Side-chain edits in a nanobody modelled against a TonB family C-terminal domain

The nanobody covered a surface of the TonB family C-terminal domain from Enterobacterales that combined several strands, a helix near the start of the chain, the loop leading into it and a separate helical segment. All structures and effects on binding described here were computed, and none was measured.

Target sequence: MSGHQGWQSEVHQRIAKTKRYPRAALRYRSTGVSHIKVVLDSRGQVIAASLLNSSGTKILDKEALATISRAAPFPTPPETLLVDGRVEFIAPIVFDTTSI

Starting nanobody (125 residues, numbered sequentially rather than by an antibody scheme): QVQLVESGGGSVQAGGSLRLSCAASGTTSSILLRGWFRQAPGKEREGVAALLTVLGSTYYADSVKGRFTVSLDNAKNTVYLQMNSLKPEDTALYYCAAKPLWLSPRYVFDGYDYWGQGTQVTVSA

Structure prediction before any mutation:
């Protein structure tokens, strides 16, 4: 079924559109990838978000978590992805100065 | 944008070995899962092996467990599929693929966004 591929792509795009590069991180040209573990309810609201793997920079990690909060609600998860009314995923939040 | 290029396909006798390579370029930092798929003539494409980059976890289809090994060379941004004890049933067009999200082992072969063009593997009896 192709429904899962569309939702995963929409989530990725939602995060990318919501991400902000912190001014302090830009000033010092800090880059990296934060990996965030996210739990959504059946309506796409964020129940939990936690840092799984640090970018190496606290400012970027803090913004990665803020990005997840700001991006809520996410696109409604397909029923088949829900386990006990929830979906859990890991997302990379990339901070790269070459794309700004 | 992520671009994937497979190489290493070819013809081999049953019981032989091949190593496939998948070089990635572009915004590869956004990728959590690197996977291998195959499609034999007249069959649907199926997942073969996958690697979760953030944790190093590997996943295999039952039909290839113990024979195939997926690995990553971070310096070259290249994923390998080592295929040992090859059987005629392994004959297929092999694709590498990548996706940015990780959901769970149940969906390890679902929802890949980026695909290579494929490399042919042919195993003679």

In the starting model, the binder's CDR1 and CDR2 loops met the target's strands through Ser29, Leu32 and Val54. CDR3 reached from the strand carrying the target's Ile90 to the helical residues Gln8, His12 and Leu81 and the loop residue His4. Each mutant was made from the best design so far, called the incumbent, and compared with it. Edits were carried forward only when a mutant replaced the incumbent.

V54M+L103P was predicted to diminish binding. The binder's Val54, in CDR2, had rested against the target's His35, Leu52 and Asn53, and Leu103, in CDR3, against the target's Gln8, Leu81 and Phe89. The mutant could not be placed reliably on the target. Proline offers less nonpolar surface than leucine and restricts the backbone, but its effect could not be separated from that of the methionine.

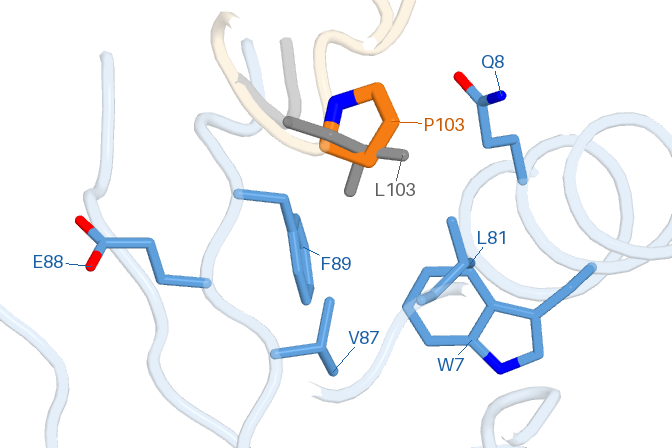
L103P is shown near the target's Gln8, Leu81 and Phe89, with the old side chain in gray, the new one in orange and target residues in blue. Dashes in these pictures mark polar contacts in a single prediction; a bond that most other predictions lack is treated as absent in the text.

L101D+G111M, both in CDR3, was predicted to be deleterious. Leu101 had nestled among the target's Gln8, Val11 and Ala91, while Gly111 only grazed the target's Gln5 and Gln8. No dependable model of the complex emerged. Burying a charge between helix and strand may have been costly, as may adding bulk in place of glycine.

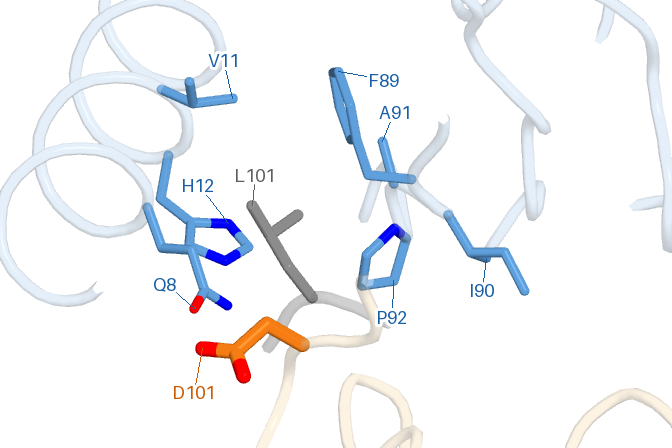
L101D is shown with the target's Gln8, Val11, Phe89 and Ala91.

The CDR1 edit L32Y was predicted to be strongly deleterious. Leucine had lain against the target's strand residues His35, Ile90, Ala91 and Pro92, and with tyrosine the binder's position became uncertain. A rigid ring with a polar tip probably fitted this largely nonpolar site poorly.

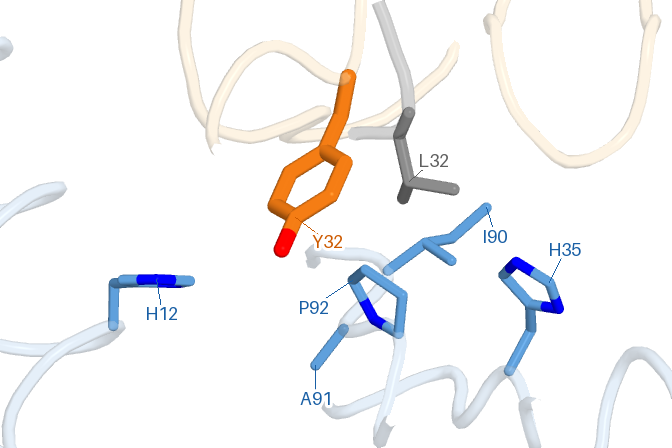
L32Y is shown with the target's His35, Ile90, Ala91 and Pro92.

W102F, in CDR3, was predicted to boost binding, and this mutant became the incumbent. Both residues formed a backbone-to-backbone hydrogen bond with the target's Ile90 and packed against it. The smaller ring apparently sufficed to cover that nonpolar side chain, although the unchanged contacts did not explain the gain.

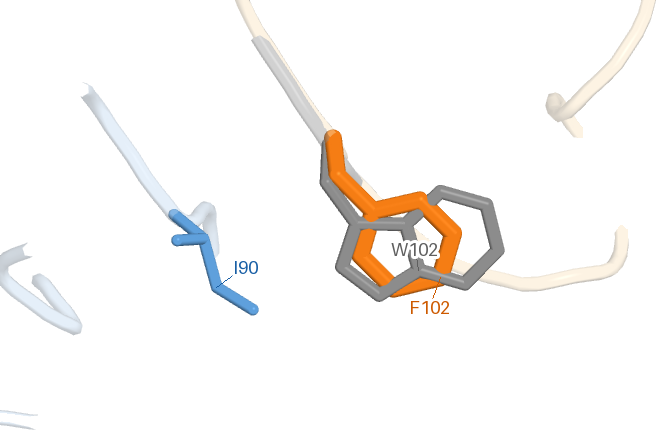
W102F is shown beside the target's Ile90.

L32I was predicted to be neutral and was not retained. Isoleucine kept the contacts with the target's His35, Ile90 and Pro92 but gave up Ala91. The site seemed to accept different branching in an aliphatic side chain of the same size.

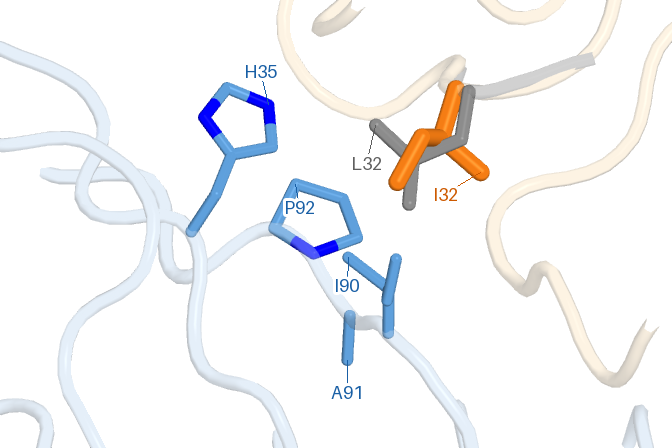
L32I is shown against the target's His35, Ile90, Ala91 and Pro92.

For D110Q, in CDR3, the prediction was diminished binding. The incumbent's Asp110 hydrogen-bonded to the target's Ser2 and His4 and leaned on His4, whereas glutamine scarcely reached that histidine. The bond from the binder's Lys99 to the target's Gln8 also disappeared. New packing of the binder's Leu55 on the target's Leu52, and a new bond from the binder's Asp113 to the target's Gln5, evidently did not compensate. A short carboxylate may have suited the hydrogen-bond donors of this target loop better than a neutral amide.

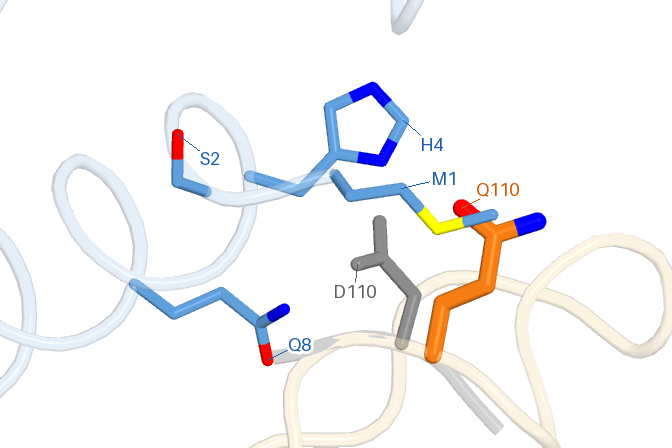
D110Q is shown with the target's Ser2, His4 and Gln8.

S30L, in CDR1, was predicted to be deleterious. Serine had made only glancing contact with the target's His12, Pro92 and Val94, while leucine settled against Val94. The contacts left the loss unexplained, but showed that added nonpolar packing did not guarantee a better design.

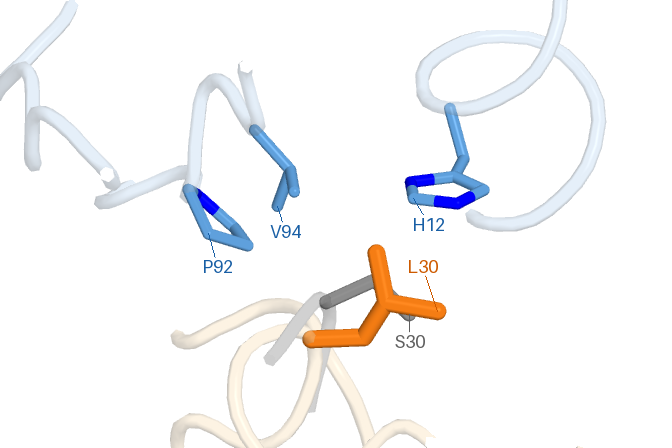
S30L is shown near the target's His12, Pro92 and Val94.

L32M+V54F had a neutral predicted effect, leaving the incumbent in place. Met32 kept the target's His35, Ile90 and Pro92 but lost Ala91. Phe54 added the target's Leu52 to His35 and Asn53, which valine contacted in the incumbent. Elsewhere, the binder's Phe102 stopped packing against the target's Ile90. Both nonpolar replacements appeared tolerable, though opposing effects could have cancelled.

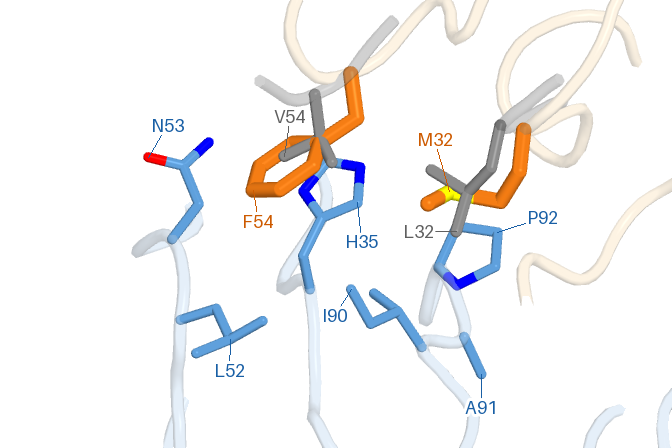
L32M+V54F is shown with the target's His35, Leu52, Asn53, Ile90 and Pro92.

The CDR3 mutant D110N+G111S was predicted to diminish binding. Asn110 lost the aspartate's hydrogen bonds to the target's Ser2 and His4 and merely brushed Gln8. Ser111, unlike the loosely engaged glycine, packed against the target's Gln5 and bonded to its backbone, while the binder's Tyr112 lost its own backbone bond to Gln5. Together with D110Q, this suggested a preference for the carboxylate at position 110, although the serine may have contributed.

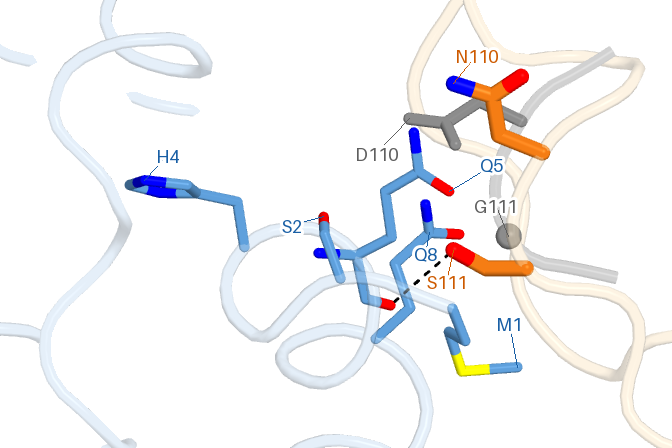
D110N+G111S is shown with the target's Ser2, His4, Gln5 and Gln8.

L32W+L103Q was predicted to diminish binding sharply. It replaced one leucine facing the target's His35 and Ile90 to Pro92, and another facing the target's Gln8, Leu81 and Phe89. No trustworthy binding arrangement remained. Excess bulk at the first site and polarity at the second were both plausible causes.

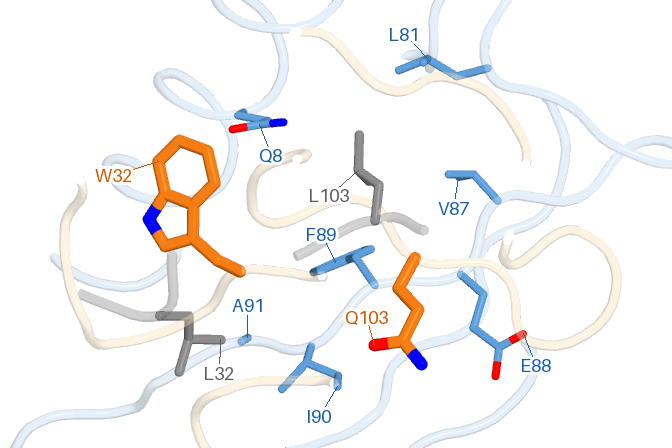
L32W+L103Q is shown with the target's Gln8, Leu81, Phe89, Ile90 and Ala91.

K99Q+P100H, in CDR3, was predicted to be strongly beneficial, and both edits joined W102F in the incumbent. Lys99 had hydrogen-bonded to the target's Gln8, which Gln99 hardly touched. His100 lay against the target's His12, as proline had, and the binder's Tyr112 lost its backbone bond to the target's Gln5. These contacts did not account for the gain. Removing proline may have relaxed the loop, or removing a charge may have eased its burial, but neither edit was tested alone.

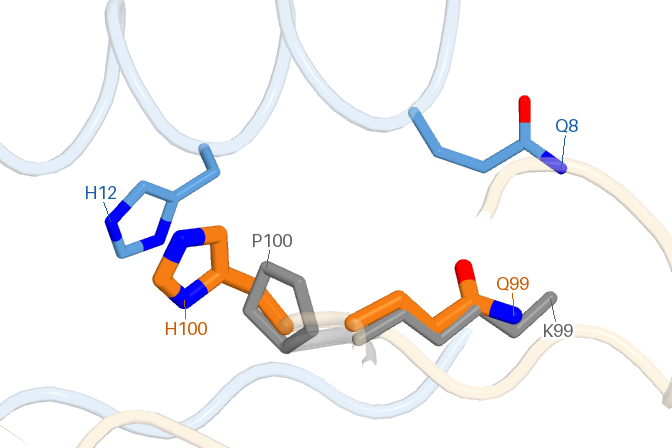
K99Q+P100H is shown beside the target's Gln8 and His12.

The prediction for L103I+D113Y, both in CDR3, was neutral, so neither edit was kept. Ile103 still met the target's Gln8 and Leu81 and exchanged Phe89 for Trp7. Tyr113 traded the aspartate's hydrogen bond to the target's Ser9 for bonding and packing with Gln5. Isoleucine probably preserved enough of leucine's size and nonpolar character to occupy the same site.

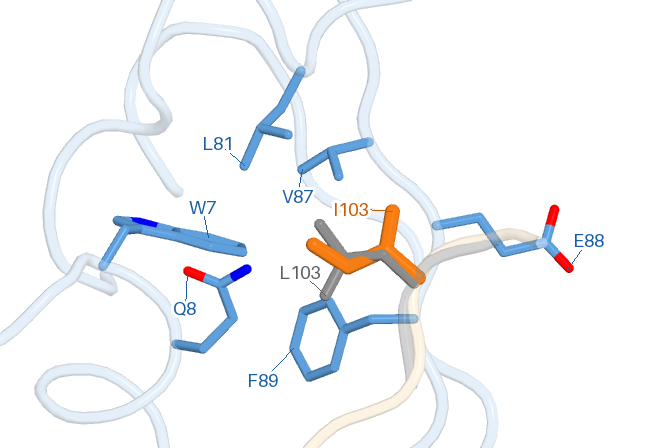
L103I is shown among the target's Trp7, Gln8, Leu81 and Phe89.

The CDR1 pair S29V+L32K was predicted to be highly deleterious. Ser29 had touched the target's Val94, and Leu32 the target's His35, Ile90, Ala91 and Pro92, but the mutant could not be positioned with confidence. A charged lysine on that mostly nonpolar patch was the likelier cause, though a role for valine was not excluded.

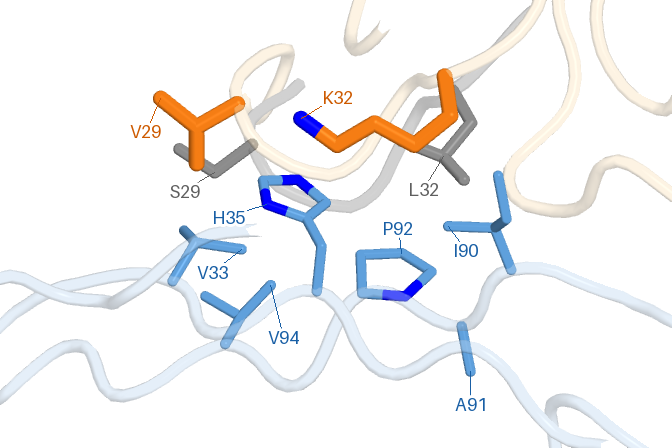
S29V+L32K is shown with the target's Val33, His35, Ile90, Pro92 and Val94.

F102D was predicted to diminish binding greatly. The nanobody adopted a different orientation, without the backbone hydrogen bond and packing between its residue 102 and the target's Ile90. The aspartate lay near the target's Glu88, also negatively charged. Lost nonpolar cover and charge repulsion probably both made it a poor partner for this strand.

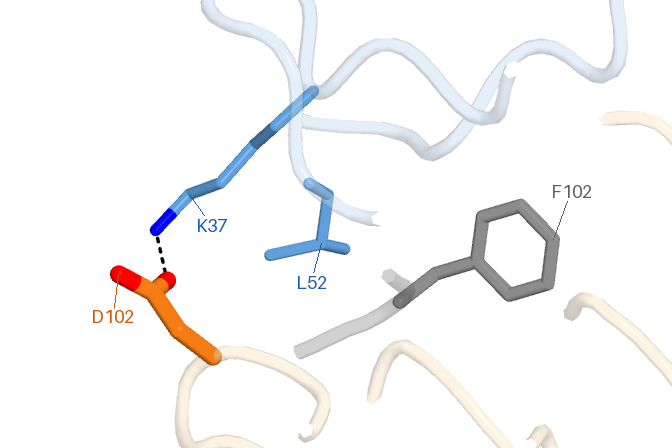
F102D is shown near the target's Lys37 and Leu52, with the old binder superimposed on the new pose.

S29D+L103F was predicted to be strongly deleterious. Asp29 kept serine's contact with the target's Val94 and added Val33. Phe103 retained the target's Gln8 and Phe89 and gained Trp7 and Val87, but lost Leu81. The binder's Tyr112 regained its backbone bond to the target's Gln5, while the binder's Asp113 lost its bond to the target's Ser9. This mutant alone could not assign the loss to either edit.

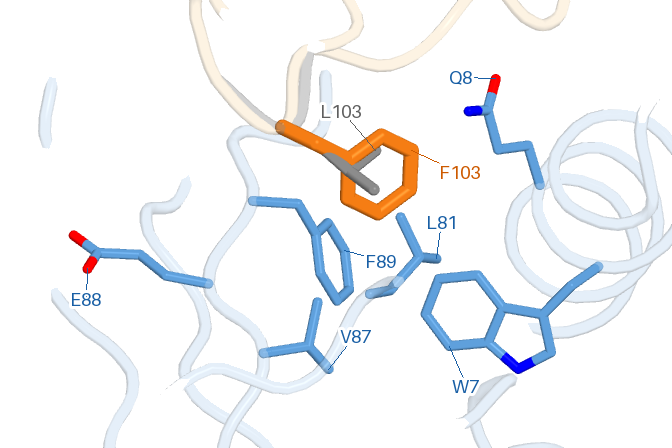
L103F is shown with the target's Trp7, Gln8, Leu81, Val87 and Phe89.

With L103N, binding was predicted to be greatly diminished. The binder shifted on the target, and residue 103 left the target's Gln8, Leu81 and Phe89 for faint contact with Leu52 and Asn53. Because asparagine is close to leucine in size, the result pointed to a need for nonpolar character here.

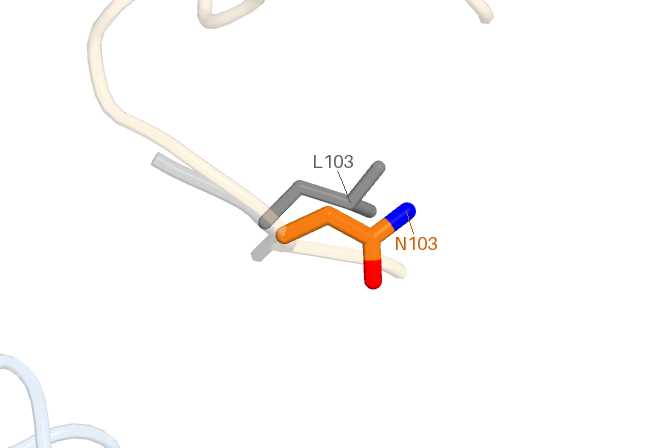
L103N is shown with the old binder overlaid on the new pose and no target residue near enough to draw.

L103S+D113E was predicted to be highly deleterious. In a rearranged complex, Ser103 made a backbone hydrogen bond to the target's Lys37 in place of leucine's packing. Glu113 had no stable partner, whereas aspartate had bonded to the target's Ser9. The shift recalled L103N and was consistent with loss of a nonpolar anchor, although the two edits were not separated.

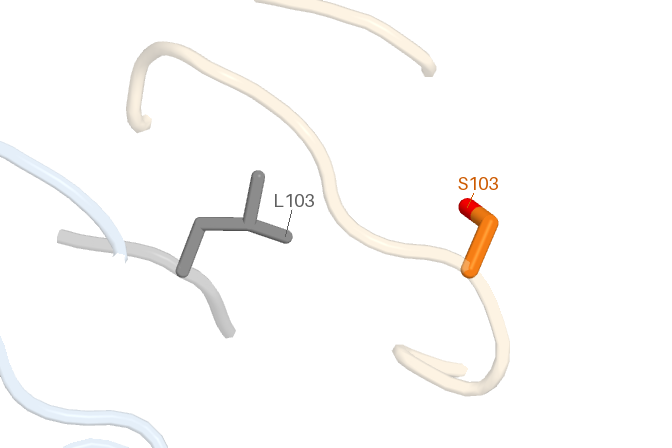
L103S is shown with the old binder superimposed on the new pose and no target residue within drawing distance.

L103F alone was predicted to diminish binding severely. The ring contacted the target's Trp7, Gln8 and Phe89 but again lost Leu81, and the backbone bond from the binder's Tyr112 to the target's Gln5 returned. This edit was therefore sufficient for a large predicted loss without S29D. The site appeared to select for aliphatic shape as well as nonpolar character.

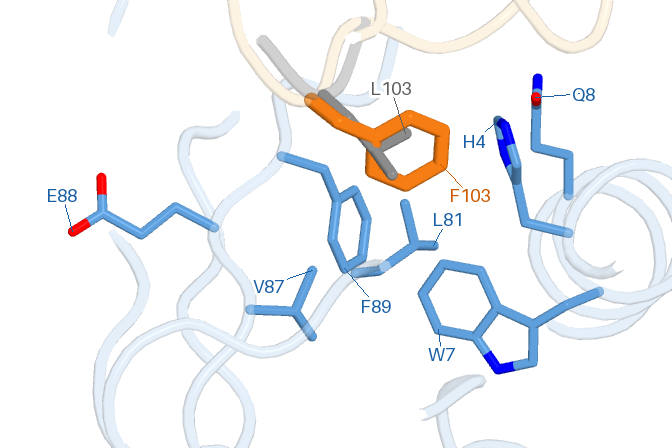
L103F is shown among the target's His4, Trp7, Gln8, Leu81 and Phe89.

S29D+Y107W was predicted to be beneficial and replaced the incumbent. In CDR1, Asp29 reached the target's Val33 as well as Val94. In CDR3, Trp107 gave up tyrosine's hydrogen bond to the backbone of the target's Thr80, kept Leu81 and added packing against His4. The binder's Asp113 lost its bond to the target's Ser9. The broader indole may have spanned His4 and Leu81 more effectively, but the gain could be credited only to the pair.

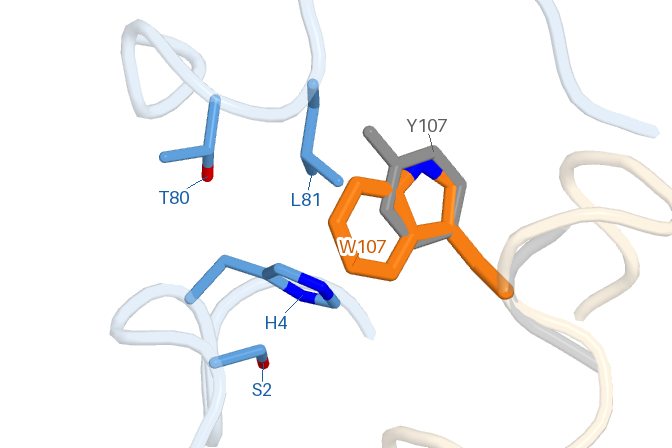
Y107W is shown with the target's Ser2, His4, Thr80 and Leu81.

The best design overall carried S29D+K99Q+P100H+W102F+Y107W. It was predicted to be far better than the starting nanobody, and its interface was modelled with confidence.

Final sequence: QVQLVESGGGSVQAGGSLRLSCAASGTTDSILLRGWFRQAPGKEREGVAALLTVLGSTYYADSVKGRFTVSLDNAKNTVYLQMNSLKPEDTALYYCAAQHLFLSPRWVFDGYDYWGQGTQVTVSA

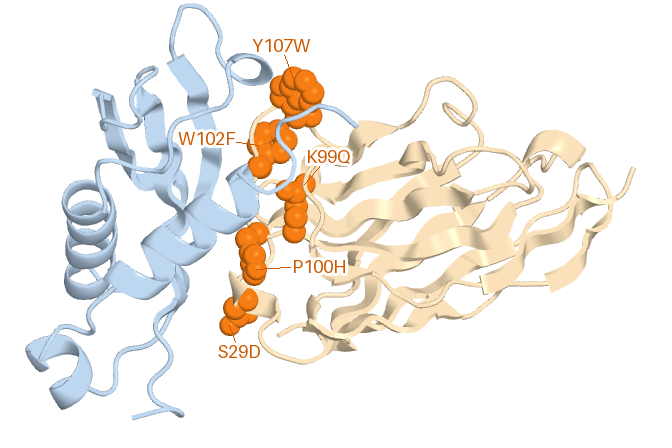
The final complex is shown with the target in pale blue, the binder in pale orange and the side chains that differ from the start as orange spheres.

The predictions favored a binder anchored by medium-sized aliphatic side chains at position 32, against the target's His35 and Ile90 to Pro92, and at position 103, against the target's Gln8, Leu81 and Phe89. Leucine served at both, and isoleucine appeared tolerable. The binder's Leu101 bridged the target's helix and strand, while position 102 did best as phenylalanine, with its backbone bonded to the target's Ile90. Around this core, the models favored aspartate at binder position 110, bonded to the target's His4, and accepted a nonpolar residue at binder position 54 beside the target's His35 and Asn53. The binder's Gln99 with His100, and Asp29 with Trp107, were supported only as pairs.

Single edits argued against tyrosine at binder position 32, leucine at 30, aspartate at 102, phenylalanine or asparagine at 103, and glutamine at 110. Paired edits cautioned, less conclusively, against tryptophan or lysine at 32, aspartate at 101, proline, glutamine or serine at 103, and asparagine at 110. Above all, the predictions favored keeping charged and polar side chains out of the nonpolar core, and aromatic rings out of positions 32 and 103.